# Nanobody substitutions at a helical face of a bacterial sigma factor

Target sigma factor, possibly a single domain: AAVALRRDRDAFMRLYDHFMPRLCQYLRGIGSPDAIAEELAQEAMLRLWQHASTYNPARSAASTWLFRIARNLHIDRFRREPT

Starting nanobody: DVQLVESGGGLVQAGGSLRVSCAASGRTDDTLYMGWFRQAPGKEREFVAAILLIVDRTYYADSVKGRFTISRDSAKNTVYLQMNSLKPEDTAVYYCAATNSVRSYRILREEGWAYWGQGTQVTVSS

Modelled complex:
């Protein structure tokens, strides 16, 4: 279990390094301020981590899921917390 | 549930260094962050440092940035706070904390953390 979790963590770290800048860029492009874009991108990545035991993602499948989640988080943030 | 046990507190002279440790046990699989808060007499508990365990991303209060380093043992659910260049105003009870919150803005406030240790006293003499 510990070895499997550590190995899964290494794969996740590679996804994290790949997707964090791309998610931030996407979120800024649809209107998120920089600090909010980082928060929402990280939340999307952590949601992926929390579901990893029931999900066996290839990079392309993770990409589709992550950008969908990030977009929904952006919409929810600016609909629920108007400024 | 998660149990947290701090160790390593003590008395140190100003300018000195001290390392405190926090061991997590129990149901730790869902823990996303571990971190440190501190409470000086007469003050509210304040954020010191945190680490996002899965990617080792670290966060620091401005008052300790550059002097304190949070780290973890990759093989254990243990985090460390290395405190260098200590000042009398660093004197406090240091509390370890853990949370499974995905929202990073909640980690700066004590209300964002679900599990707490009993605390370890750090005293910095002038």

The site is mostly helical. It combines hydrophobic target residues (F12, M13, Y16, L46, W49) with acidic E38, E39 and E43, basic R9 and R47, and polar Q42 and Q50, plus R7 on a loop. Nanobody CDR1 lies against L46, CDR2 reaches from R9 to Q42, and CDR3 runs from E39 to Q50.

Numbering is sequential along each chain rather than by an antibody scheme. All structures and binding effects are computed, not measured. Each candidate carries substitutions in the nanobody and is compared with the parent sequence, the best design up to that point.

## CDR2 and CDR3 across the site

The I54→F, V55→Y, D56→Q candidate is predicted to associate less readily than the parent sequence and is dropped. In the parent, I54 rests on target F12 and W49, V55 on F12, M13 and Y16, and D56 pairs with R9. The candidate cannot be placed reliably, so crowding by the larger rings is only a possibility.

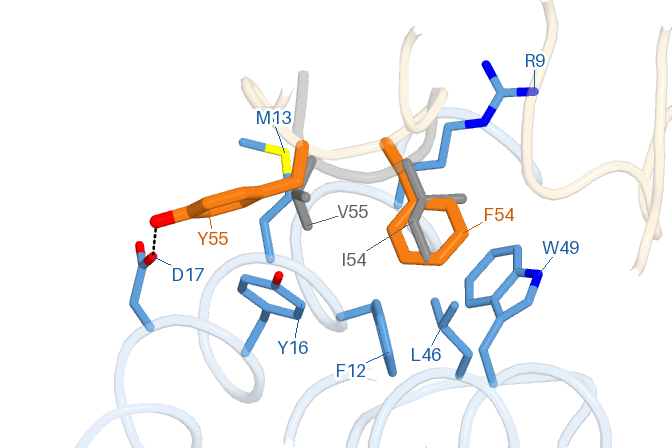
I54→F and V55→Y near target F12, Y16 and W49, with old side chains gray, new ones orange and target residues blue. Dashes in these pictures mark polar contacts in a single prediction; the discussion ignores those that don't recur across predictions.

The predicted effect of L53→T, R103→L and S104→G is weaker binding, and the parent stays. L53 hydrogen-bonds to target R9 through its backbone, R103 forms a salt bridge with E43, and S104 grazes E39 and Q42. No dependable pose emerges, but leucine cannot pair with E43, and glycine may loosen CDR3.

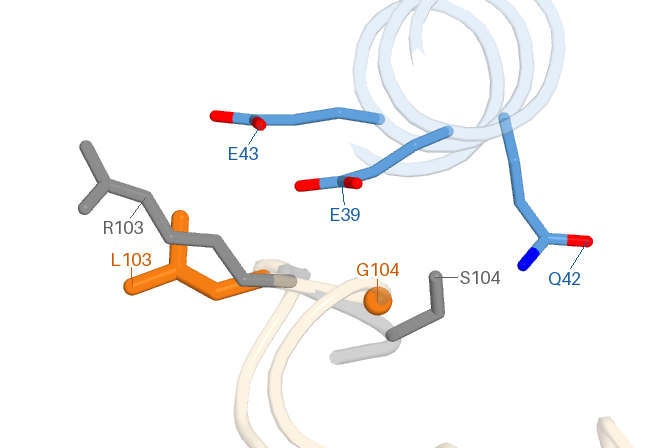
R103→L and S104→G near target E39, Q42 and E43.

With I54→K, D56→H and V102→A, modelled binding appears greatly diminished, and the candidate is discarded. Its pose is uncertain. Lysine would bring a charge to target F12 and W49, histidine gives up the acid facing R9, and alanine offers E43 and L46 less surface than valine.

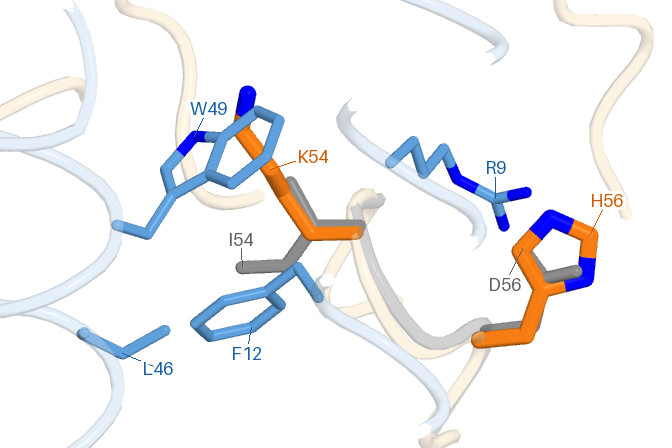
I54→K and D56→H, overlaid on the parent pose, near target R9, F12 and W49.

For L53→R, V55→L and R103→N, the prediction is no real difference in affinity, so the parent is kept. R53 loses the backbone bond to target R9, L55 trades F12 for Q42, and N103 only brushes E43. The D56–R9, Y33–L46 and Y105–E39 contacts also lapse, while I54 gains packing on R9. The contacts do not explain why these losses cost so little.

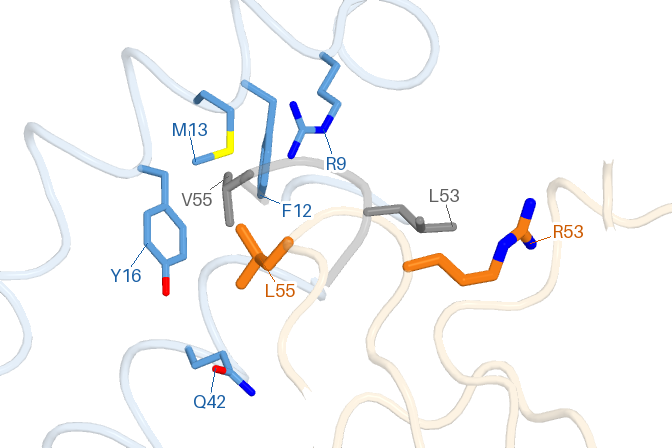
V55→L and L53→R near target R9, M13, Y16 and Q42.

The I54→L, R57→K, Y105→A candidate is expected to bind more readily and becomes the parent sequence. L54 still covers target F12 and W49, though without the backbone bond to R9. K57 keeps the E38 salt bridge and Q42 hydrogen bond but releases Y16, and A105 largely withdraws from E39. No new contact accounts for the gain; leucine may simply fit better.

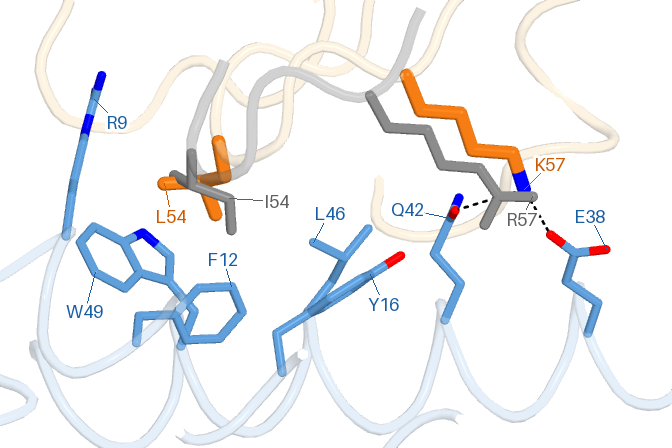
I54→L and R57→K near target F12, W49, E38 and Q42.

## The region around Q42, E43 and L46

D30→N, Y33→F and R103→I are predicted to weaken binding greatly and are not retained. D30 has no stable contact in the parent, whereas Y33 hydrogen-bonds to target Q42 and rests on L46. The candidate has no trustworthy pose, but it lacks both the tyrosine hydroxyl and the charge that pairs with E43.

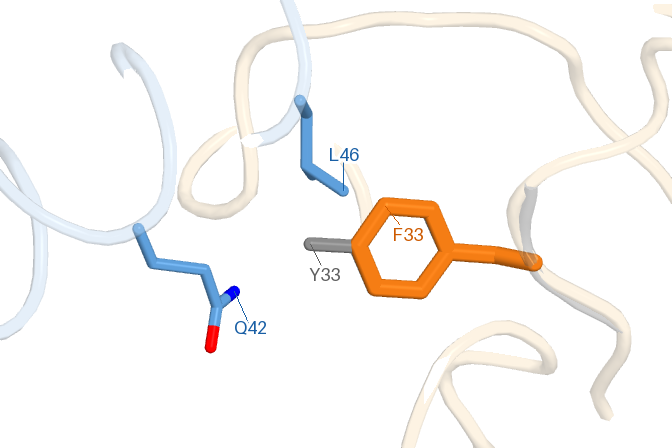
Y33→F, overlaid on the parent pose, near target Q42 and L46.

In the presence of V55→T, V102→T and R103→K, predicted binding is enhanced, and all three are carried forward. T102 keeps valine's packing on target L46, R47 and Q50 and adds a hydrogen bond to E43, a plausible benefit of a similar shape bearing a hydroxyl. K103 preserves the E43 salt bridge and also lies against that residue, though it remains near the like-charged R47. T55 shifts from F12 to M13 while keeping Y16, and the L54–F12 and K57–Q42 contacts fade.

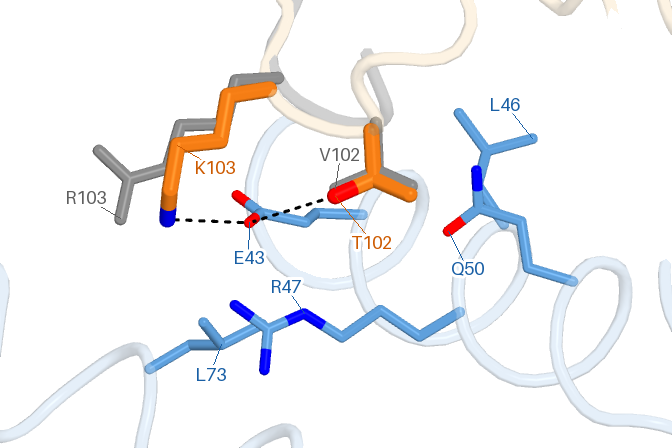
V102→T and R103→K near target E43, L46, R47 and Q50.

The reading on D56→E, S104→Q and E111→S is a predicted gain in affinity, making this the new parent. The longer Q104 packs against target E39, which serine only skimmed. Positions 56 and 111 have no lasting contact before or after, and nanobody D29 loses its packing and salt bridge with R7. Q104 is the visible gain, but its contribution is not isolated.

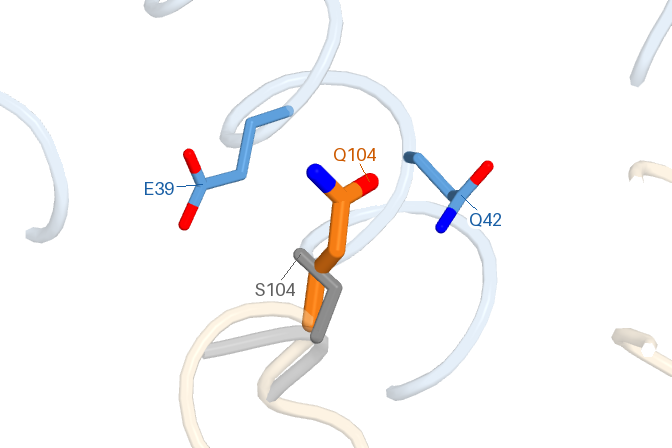
S104→Q near target E39 and Q42.

## CDR1 and the F12–W49 patch

The L32→G, L53→I, E56→L candidate is predicted to associate less readily and is set aside. Glycine removes the side chain that covered target L46 and Q50, and the Y33–L46, N100–Q50 and T102–R47 contacts go too. Nanobody T31 moves onto W49 and Q50, apparently without compensating. Position 53 still just grazes R9, and 56 stays out of contact.

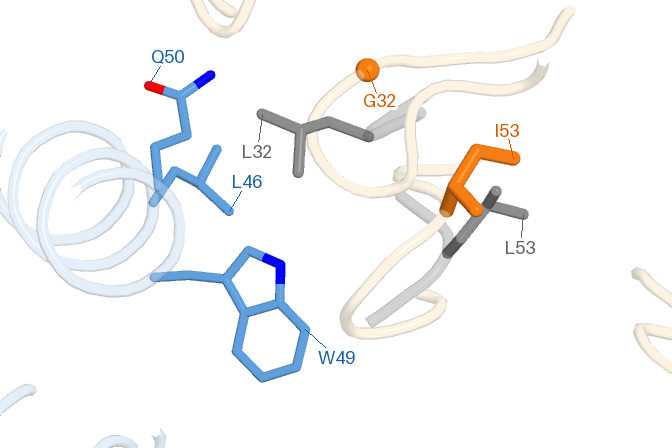
L32→G and L53→I near target L46, W49 and Q50.

Binding is expected to weaken with Y33→S, L54→V and A105→I, so the parent stands. Serine reaches neither target Q42 nor L46, and the L32–L46 and T102–Q50 contacts disappear. In this parent, L54 has the R9 backbone bond and packs on R9, F12 and W49; valine keeps all but the R9 packing. I105, like alanine, hardly meets E39.

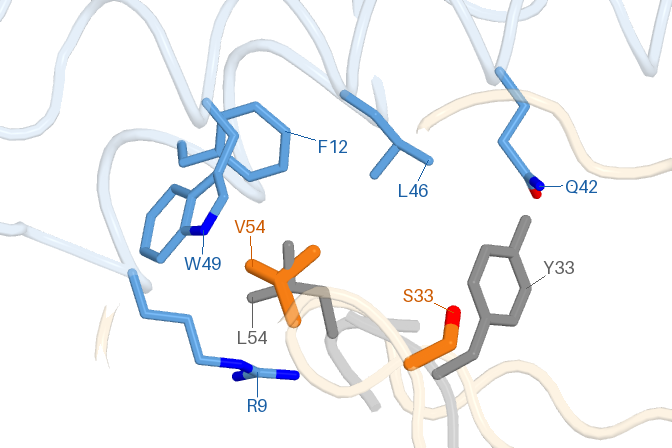
L54→V and Y33→S near target F12, W49, Q42 and L46.

With L32→I, T102→H and A105→Y, computed binding appears diminished, and none is adopted. I32 still covers target L46 and Q50, Y105 only skims E39 and R77, and L54 gains M13. H102 retains threonine's packing but not its hydrogen bond to E43, the most plausible explanation.

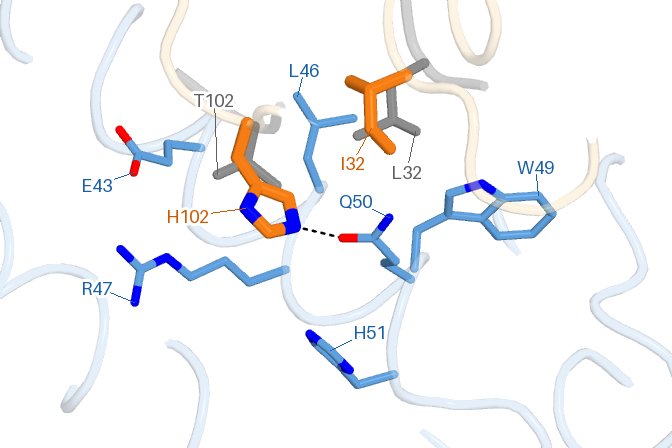
T102→H and L32→I near target E43, L46, R47 and Q50.

For L52→V, L54→F and K103→H, the prediction is a large loss in affinity, and the parent is unchanged. No reliable pose is found. Valine may fall short of target Q42 and L46, where L52 rests, and a mostly neutral histidine is a poor partner for E43. Phenylalanine at 54, facing F12 and W49, again accompanies an uncertain pose.

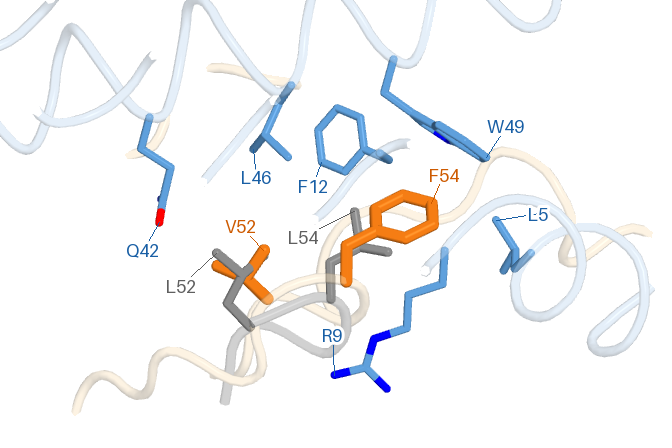
L54→F and L52→V near target F12, W49, Q42 and L46.

The L32→S, L54→V, Q104→F candidate is expected to bind far less readily and is dropped. V54 keeps leucine's contacts with target R9, F12 and W49, and F104 still lies on E39. S32 leaves L46 and scarcely reaches Q50. Lost hydrophobic cover may contribute, although the contacts do not fully explain so large a drop.

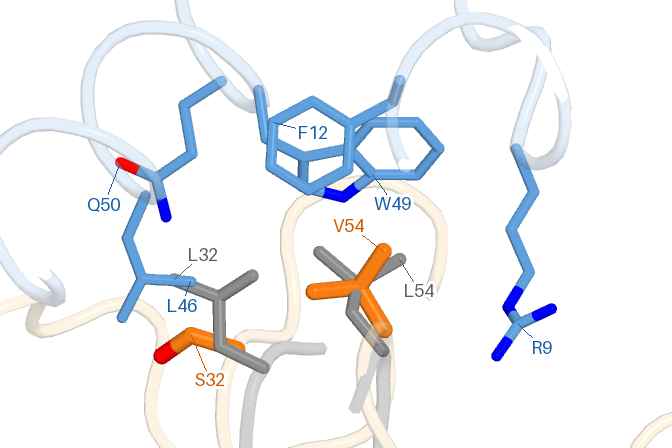
L54→V and L32→S near target F12, W49, L46 and Q50.

The predicted effect of L53→E, L54→P and T102→V is much weaker binding, so these are discarded. P54 stays on target F12 and W49 but loses the packing and backbone bond with R9, consistent with proline's constrained backbone and missing amide hydrogen. V102 loses the E43 hydrogen bond and the Q50 contact. E53 forms no salt bridge with R9 and remains peripheral.

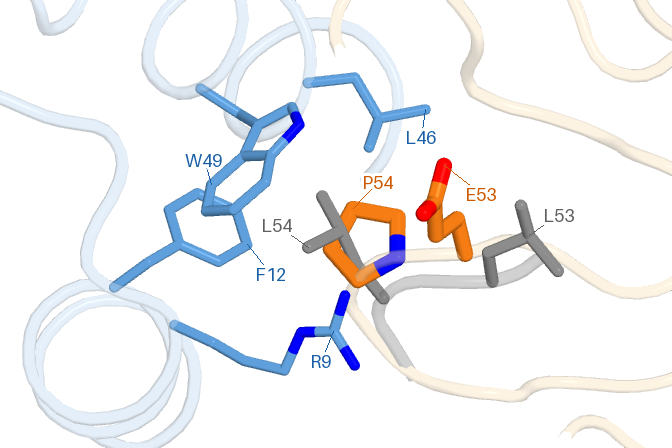
L54→P and L53→E near target R9, F12 and W49.

## Contacts with Y16, Q42 and Q50

In the presence of L32→V, T55→I and N100→S, modelled binding is diminished, and the parent is retained. I55 covers target M13 and Y16 as threonine does. The shorter V32 slips away from L46 and Q50, and S100 loses the backbone bond to Q50. The Y33–L46 and T102–Q50 contacts also go, probably outweighing a restored K57–Q42 hydrogen bond.

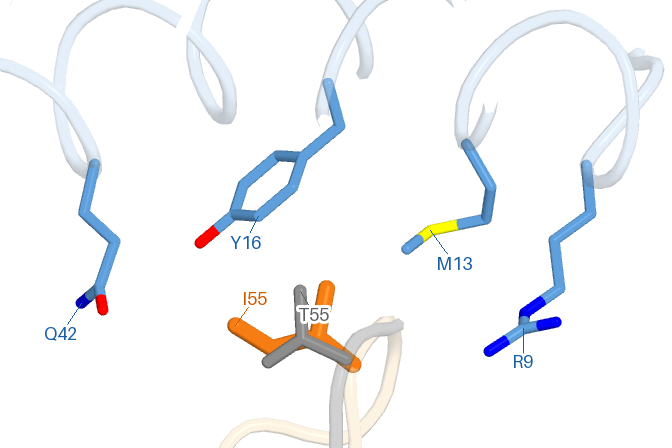
T55→I near target M13, Y16 and Q42.

The reading on L52→F, Y59→R and N100→T is a large predicted loss in affinity, and the candidate is set aside. In the parent, L52 rests on target Q42 and L46, Y59 hydrogen-bonds to Q42, and the N100 backbone bonds to Q50. The new pose is uncertain, leaving disruption around Q42 as a conjecture.

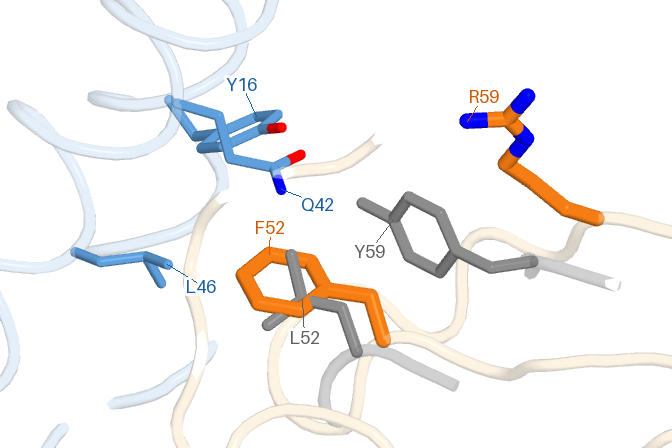
L52→F and Y59→R near target Y16, Q42 and L46.

## The resulting interface

The best design carries I54→L, V55→T, D56→E, R57→K, V102→T, R103→K, S104→Q, Y105→A and E111→S. It is predicted to bind far better than the start, with moderate confidence in the interface.

Its sequence: DVQLVESGGGLVQAGGSLRVSCAASGRTDDTLYMGWFRQAPGKEREFVAAILLLTEKTYYADSVKGRFTISRDSAKNTVYLQMNSLKPEDTAVYYCAATNSTKQARILRESGWAYWGQGTQVTVSS

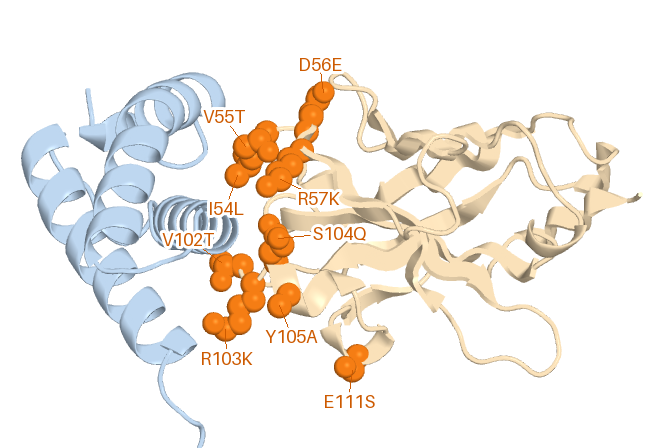
The whole complex, with the target pale blue, the nanobody pale orange and side chains that differ from the start as orange spheres.

Because substitutions come in groups, preferences at single positions remain inferences. The predictions favor medium-sized aliphatic side chains on the target's hydrophobic surface: leucine at nanobody positions 32 and 52 against L46, and at 54 against F12 and W49. Threonine at 55 suffices for M13 and Y16.

Around this core, they favor tyrosines at 33 and 59 bonding to target Q42, and backbone bonds from L54 to R9 and N100 to Q50. The target's acidic side suits lysine at 57 for E38, glutamine at 104 for E39, and threonine at 102 with lysine at 103 for E43. Nanobody D30 pairs with R7, while 53, 56, 105 and 111 contribute little direct contact.

The predictions disfavor shortening 32 or 33, changing the size of 52, and placing valine, phenylalanine, lysine or proline at 54. Candidates that remove the hydroxyl at 102, or put leucine, isoleucine or histidine at 103, also fare worse, although neutral asparagine at 103 is tolerated in one combination.